# Side-chain replacements in a nanobody against a Spirosoma DUF6036 protein

The starting design was a 118-residue nanobody (VHH) modelled against a DUF6036 domain-containing protein from Spirosoma. Structures and binding effects alike were computed, not measured.

Target sequence: MNIADDEVLSLLKSLNRYKVQFLLVGGMAGVVHGHIRTTQDMDLWLKSDAETKASLILALKENNVVGADYLKDVPLLFGLTTVAVGKYGFTLDMGYQLKAFRDVDFEACYERAIDIVFDEVPFKVIQLNDLITEKLATGRPKYLNDVDELIKIKKDRNAD

Starting nanobody: EVQLVESGGGLVQPGGSLRLSCTASGMLPFIVSMGWYRQAPGNQRELAATINNAGFIIYADSVKGRFTISRDKNTVYLQMNSLKPEDTAVYYCHLRLKDWSGRYLNYWGQGTQVTVSS

The predicted pose of the binder on its target:
Amino acid sequence: MNIADDEVLSLLKSLNRYKVQFLLVGGMAGVVHGHIRTTQDMDLWLKSDAETKASLILALKENNVVGADYLKDVPLLFGLTTVAVGKYGFTLDMGYQLKAFRDVDFEACYERAIDIVFDEVPFKVIQLNDLITEKLATGRPKYLNDVDELIKIKKDRNAD
Amino acid sequence: EVQLVESGGGLVQPGGSLRLSCTASGMLPFIVSMGWYRQAPGNQRELAATINNAGFIIYADSVKGRFTISRDKNTVYLQMNSLKPEDTAVYYCHLRLKDWSGRYLNYWGQGTQVTVSS
């Protein structure tokens, strides 16, 4: 287990302890679904309410994120609310909405999300179809390659 | 040729434990996931547990907290604790590969019987 894995696990444990409602999205969600690639970045889609943000800030402070209290005064926006977690740092990006999904869509996506365990720590990951929809909506060339691979994974699983 | 060798099934009393193992051999370019599915008489084959090459695990709701999947290279294990009669099924090792051309390939073991009864 490397140091970055320990820092990810520590954050996930804290998010669970404070009952933060979130979904893992982005590139790491692709790896969960079987896309073979490397990533050190973590992208979290959070429920848009004051209770969730307060709990998130507590979890971040517990994991030595300097300036976590600043987040209480700003909305969470992917690309703008990015923090480094831990001494050797993975990048955590956070937001209340995605390109294909508004904040009001969070609850439905959360209900259909998959339950994952990583080194005994449970958490929720965006469902494969929703991840494909999100990557298509972003339209960036990098994500179109990801979409092709995720579609192959989906077809393989349906042929099971 | 890819081969899957399963072991560890059998007859056990309710509340007992069994440990299944499955070793994959042959040409294994990129293991995507290994896992266990089960099929009771008259039912469809269903996922029990799977672990992918990055260590992410999915458990069926019916086995959470009682079963633990683990992997060491080409071997996957299923530790089954607190077994119930409802766990009675044929357990199949499953291997998903990605070959050098990017094609996904799926392999199944022959199955091992697990029977939980008094």

Residues are numbered sequentially along each chain, not by an antibody scheme.

The nanobody sat mainly on CDR2 and CDR3. In CDR2, N52 hydrogen-bonded to the backbone of target V31 and V32, F56 filled a hydrophobic patch, and residues 57 to 59 lay along the target strand at I116 and V117. Framework K64 formed a salt bridge with target D115. In CDR3, R96, K98, Y104 and N106 met the target helix spanning E149 to D156. The starting design served as the first baseline, the best design so far on which each trial was built.

## Trial 1: V32Q, Y104R and N106H

Binder V32 grazed target G34 and I36, while N106 hydrogen-bonded to target D156. Y104 hydrogen-bonded to target E149 and lay against E149, K152, I153 and D156. With all three replaced, predicted binding was greatly diminished. No reliable pose emerged, and the loss could not be assigned to any one replacement.

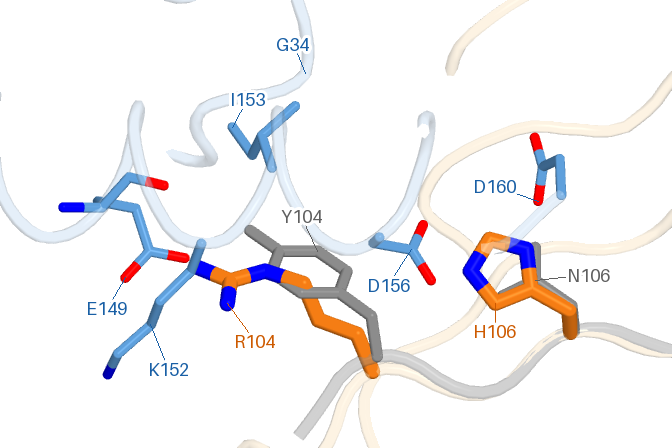
Y104R and N106H overlaid on the earlier pose near target E149, K152, I153 and D156, with old side chains gray, new ones orange and target residues blue. Throughout, dashed lines are the polar contacts of just the one model drawn; the text follows the consensus of the predictions, so the two can differ.

## Trial 2: Y104H

This trial changed only Y104, the tyrosine resting on the target helix. Binding was expected to fall far below the baseline. The variant could not be placed with confidence. Histidine is shorter and more polar, so it probably could not both cover target I153 and reach E149.

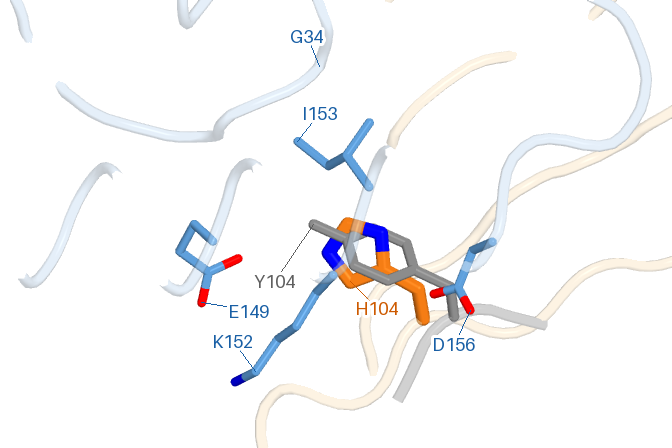
Y104H beside target E149, K152, I153 and D156.

## Trial 3: A54Y

A54, in CDR2, made only slight contact with target V31 and F118. Once it became tyrosine, the nanobody was predicted to grip much more loosely than the baseline. It had no dependable pose, suggesting too little room for a large ring here.

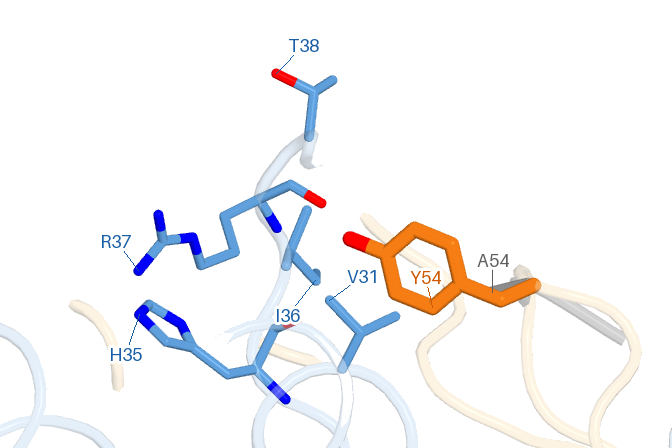
A54Y overlaid on the earlier pose near target V31, H35, I36 and R37.

## Trial 4: G55F, F56L and Y104V

G55 skimmed target V117 and F118, F56 nestled among target V31, V32, I116, F118 and F123, and Y104 lay on the helix. The combination was rated a far poorer binder, with no well-defined pose. Shrinking both aromatic side chains and enlarging the glycine could each have contributed.

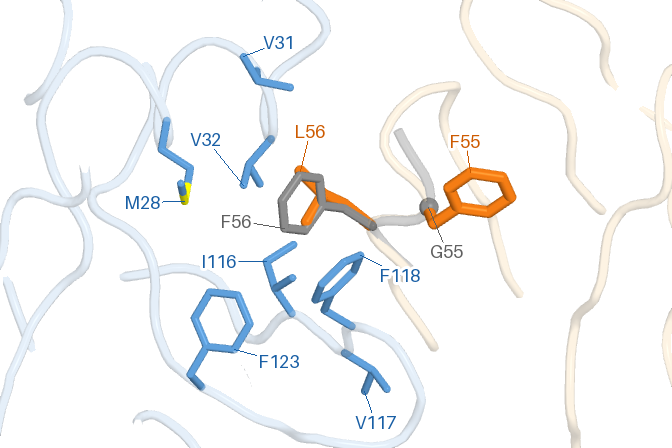
F56L and G55F overlaid on the earlier pose near target V31, V32, I116, F118 and F123.

## Trial 5: Y104W

Tryptophan replaced the tyrosine that hydrogen-bonded to target E149. The nanobody was expected to bind much less tightly, and its placement was uncertain. Together with the histidine result, this suggested that aromatic character was insufficient and that tyrosine's shape and hydroxyl mattered.

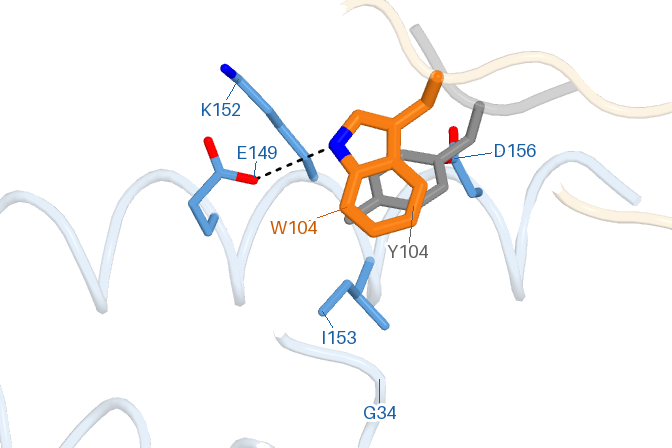
Y104W beside target E149, K152, I153 and D156.

## Trial 6: G55F, I57H and Y104A

I57 rested on target V117 and shared a backbone hydrogen bond with it. G55 brushed the same strand, and Y104 contacted the helix. The model flagged a large affinity loss and settled on no pose. Removing the tyrosine ring was a plausible cause, although the other replacements were not separated from it.

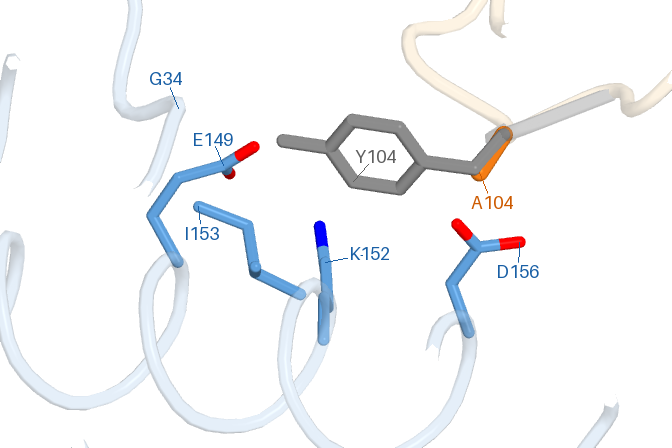
Y104A overlaid on the earlier pose near target E149, K152, I153 and D156.

## Trial 7: N52G, R96K and Y104L

N52 hydrogen-bonded to the backbone of target V31 and V32, R96 formed salt bridges with target D156 and D160, and Y104 bonded to target E149. Modelled binding was sharply reduced, leaving no trustworthy pose. Lysine kept the positive charge, but glycine and leucine could not supply the former side-chain hydrogen bonds, which may have contributed.

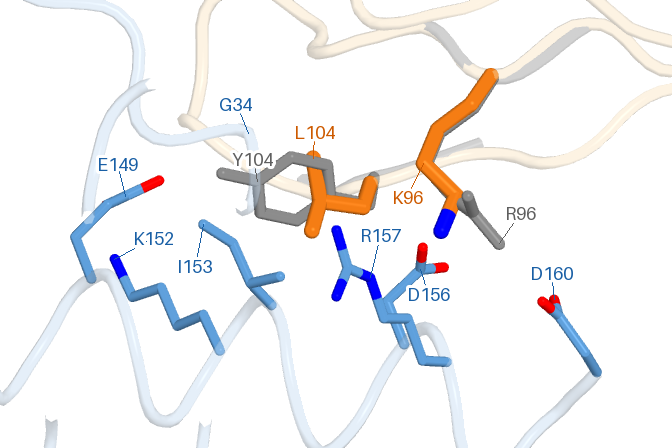
Y104L and R96K overlaid on the earlier pose near target E149, I153, D156, R157 and D160.

## Trial 8: V32L

Binder V32, in CDR1, lightly touched target G34 and I36. With leucine there, binding was expected to decrease greatly. No convincing pose was found. The sparse original contacts did not explain this, though a longer side chain may have crowded the target loop or disturbed CDR1.

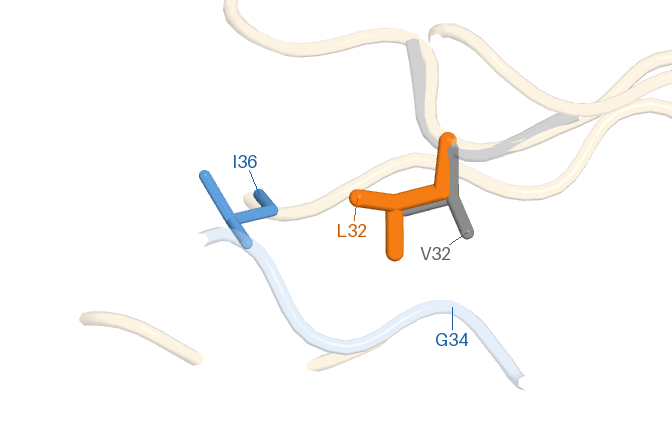
Binder V32L beside target G34 and I36.

## Trial 9: G55D

G55 made glancing contact with target V117 and F118. With aspartate in its place, the predicted grip was far looser, and the pose was unresolved. Because phenylalanine also appeared only in poor variants, the position may need glycine's small size or backbone freedom. A charge beside hydrophobic residues could have added a penalty.

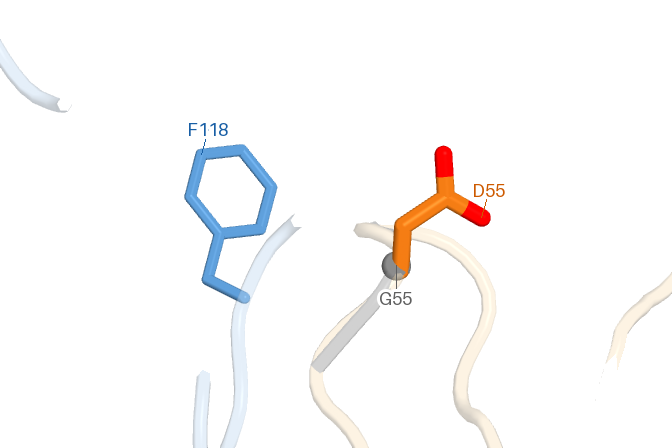
G55D overlaid on the earlier pose near target F118.

## Trial 10: Y59G

Y59, at the end of CDR2, leaned on target V117. The glycine variant was judged a poorer binder than the baseline, though the drop was smaller than in the preceding trials. G59 kept no consistent target contact, so the ring probably provided useful cover for the valine.

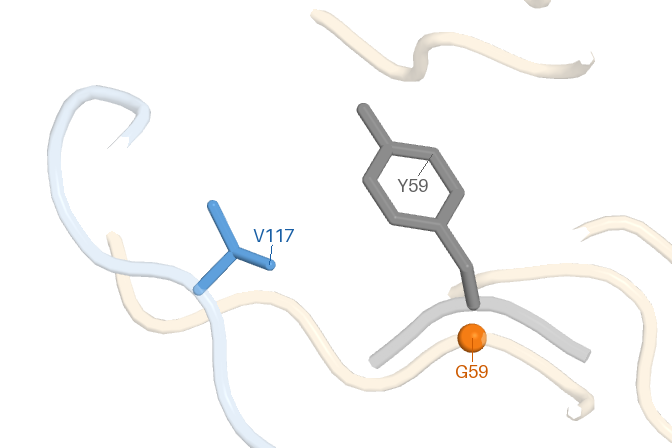
Y59G beside target V117.

## Trial 11: F30N

F30, in CDR1, only grazed target I36. With asparagine, the nanobody was expected to bind more tightly, and this variant became the baseline. N30 sat more fully against I36. The smaller side chain may have let the loop settle closer, although no new hydrogen bond accounted for the gain.

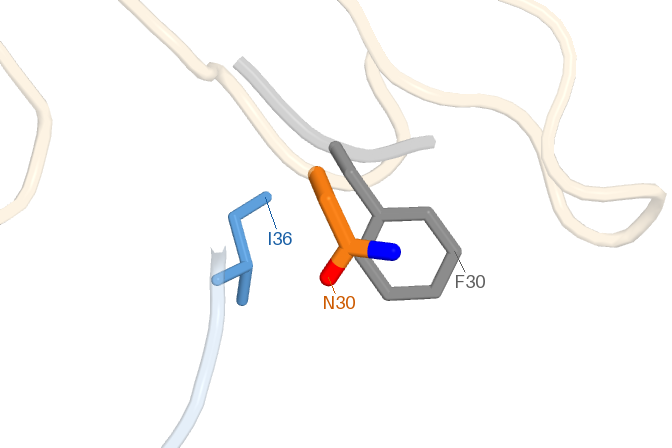
F30N beside target I36.

## Trial 12: F56N

F56 occupied the patch formed by target V31, V32, I116, F118 and F123. The prediction flagged a severe affinity loss and gave no reliable pose. A small polar amide was probably unable to replace the ring's broad hydrophobic contact.

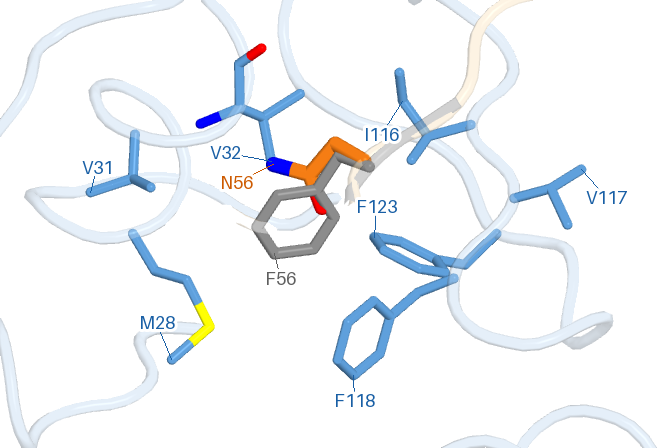
F56N overlaid on the earlier pose near target V31, V32, I116, F118 and F123.

## Trial 13: N106E

N106, in CDR3, hydrogen-bonded to target D156. With glutamate, computed binding was greatly diminished. E106 lost the hydrogen bond and placed a negative charge close to D156, making repulsion the likely cause.

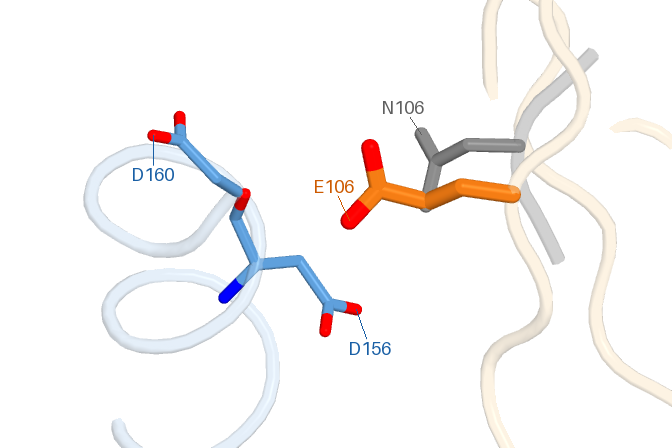
N106E beside target D156 and D160.

## Trial 14: G55I, F56W and R96W

G55 skirted target V117, F118 and D119, F56 filled the hydrophobic patch, and R96 paired with target D156 and D160. Binding was expected to drop far below the baseline, and the complex could not be modelled confidently. Added bulk at the adjacent CDR2 positions may have overfilled the site, but no replacement was isolated.

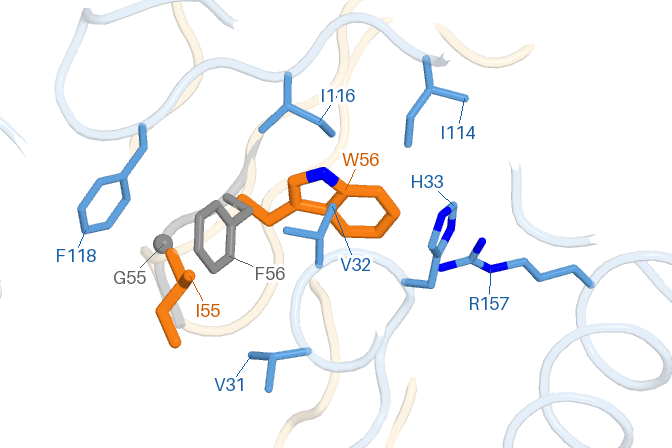
F56W and G55I overlaid on the earlier pose near target V31, V32, I116 and F118.

## Trial 15: N53Y

N53, in CDR2, had only marginal contact with target I36. Once it became tyrosine, the nanobody was predicted to grip more tightly, and the replacement joined F30N in the baseline. Y53 lay against target V31, H35 and I36 and hydrogen-bonded to the backbone of H35 and R37. Its ring apparently filled unused space while reaching the loop's exposed polar groups.

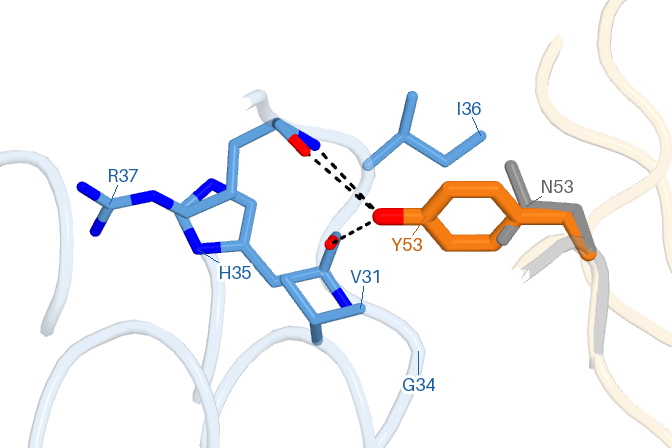
N53Y beside target V31, H35, I36 and R37.

## Trial 16: Y53G, Y59R and N106H

Y53 engaged the target loop from H35 to R37, Y59 covered target V117, and N106 bonded to target D156. The combination was rated a much poorer binder than the baseline. G53 had no lasting contact, R59 only brushed V117, and binder R96 no longer packed against D156. H106 kept the hydrogen bond and also rested on D156, so the two lost tyrosines were the likelier causes.

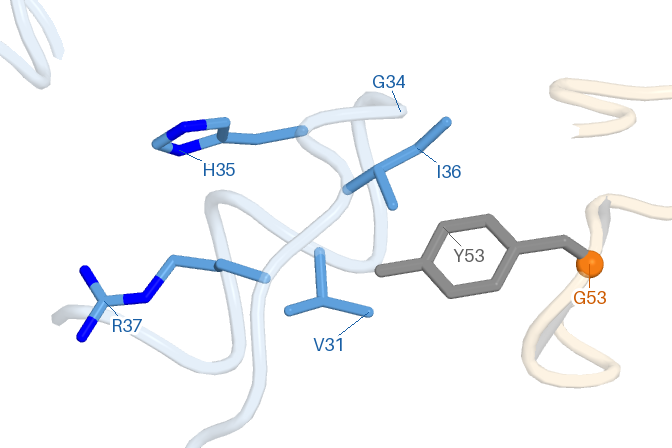
Y53G beside target V31, H35, I36 and R37.

## Trial 17: S33E, R96F and L97I

Binder S33 and L97 had no persistent target contacts, whereas R96 lay against target D156 and formed salt bridges with D156 and D160. With these replacements, the nanobody was expected to bind much more tightly, and all three were kept.

E33 formed a salt bridge with target R157, F96 lay against D156 and R157, and I97 remained out of contact. Binder Y37 and H94 gained hydrogen bonds to target N158, while N106 lost its earlier bond to D156. Removing a positive charge near R157 and supplying a negative one may have seated the end of the helix better, although individual contributions were not resolved.

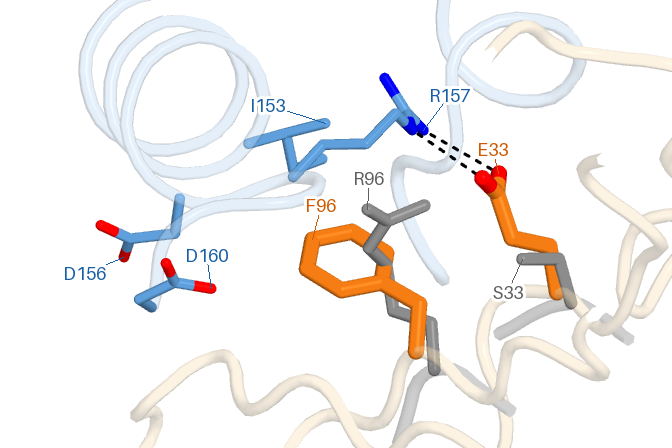
R96F and S33E beside target I153, D156, R157 and D160.

## The resulting design and the target's preferences

The best design carried F30N, S33E, N53Y, R96F and L97I. It had a confidently modelled interface and was predicted to bind far better than the starting nanobody.

Final nanobody: EVQLVESGGGLVQPGGSLRLSCTASGMLPNIVEMGWYRQAPGNQRELAATINYAGFIIYADSVKGRFTISRDKNTVYLQMNSLKPEDTAVYYCHLFIKDWSGRYLNYWGQGTQVTVSS

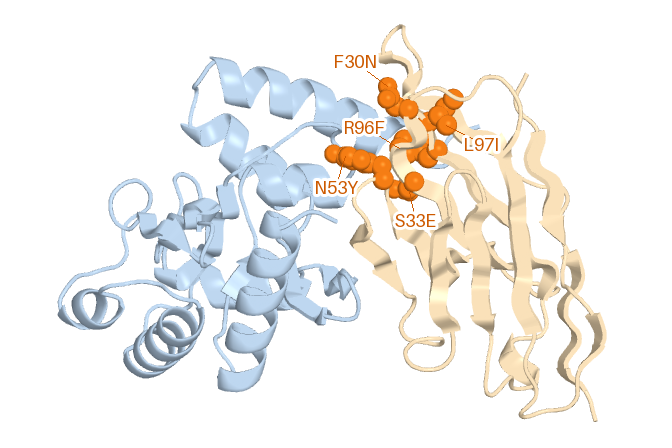
The final complex, with the target pale blue, the binder pale orange and side chains that differ from the start shown as orange spheres.

Around the target's hydrophobic patch and strand, the predictions favored binder F56 in the patch and Y59 over V117. The hydrogen bonds from binder N52 and I57 to the target backbone were retained, though neither residue was tested alone. Along the target loop from H35 to R37, the predictions favored a hydrogen-bonding aromatic at binder position 53 and asparagine over phenylalanine at 30.

On the target helix, binder Y104 was preferred to every alternative tried. Beyond it, the favored combination placed acidic E33 and aromatic F96 against target R157. Neutral, polar N106 then bonded to the backbone of target D156, N158 and A159.

The predictions argued against an acid at binder position 106, a small polar residue at 56, and removal of the tyrosines at 53, 59 or 104. They also disfavored the larger side chains tried at binder V32, A54 and G55. Light contact alone was therefore a poor guide to spare room: it marked those three positions as well as 30 and 53, where replacement improved predicted binding.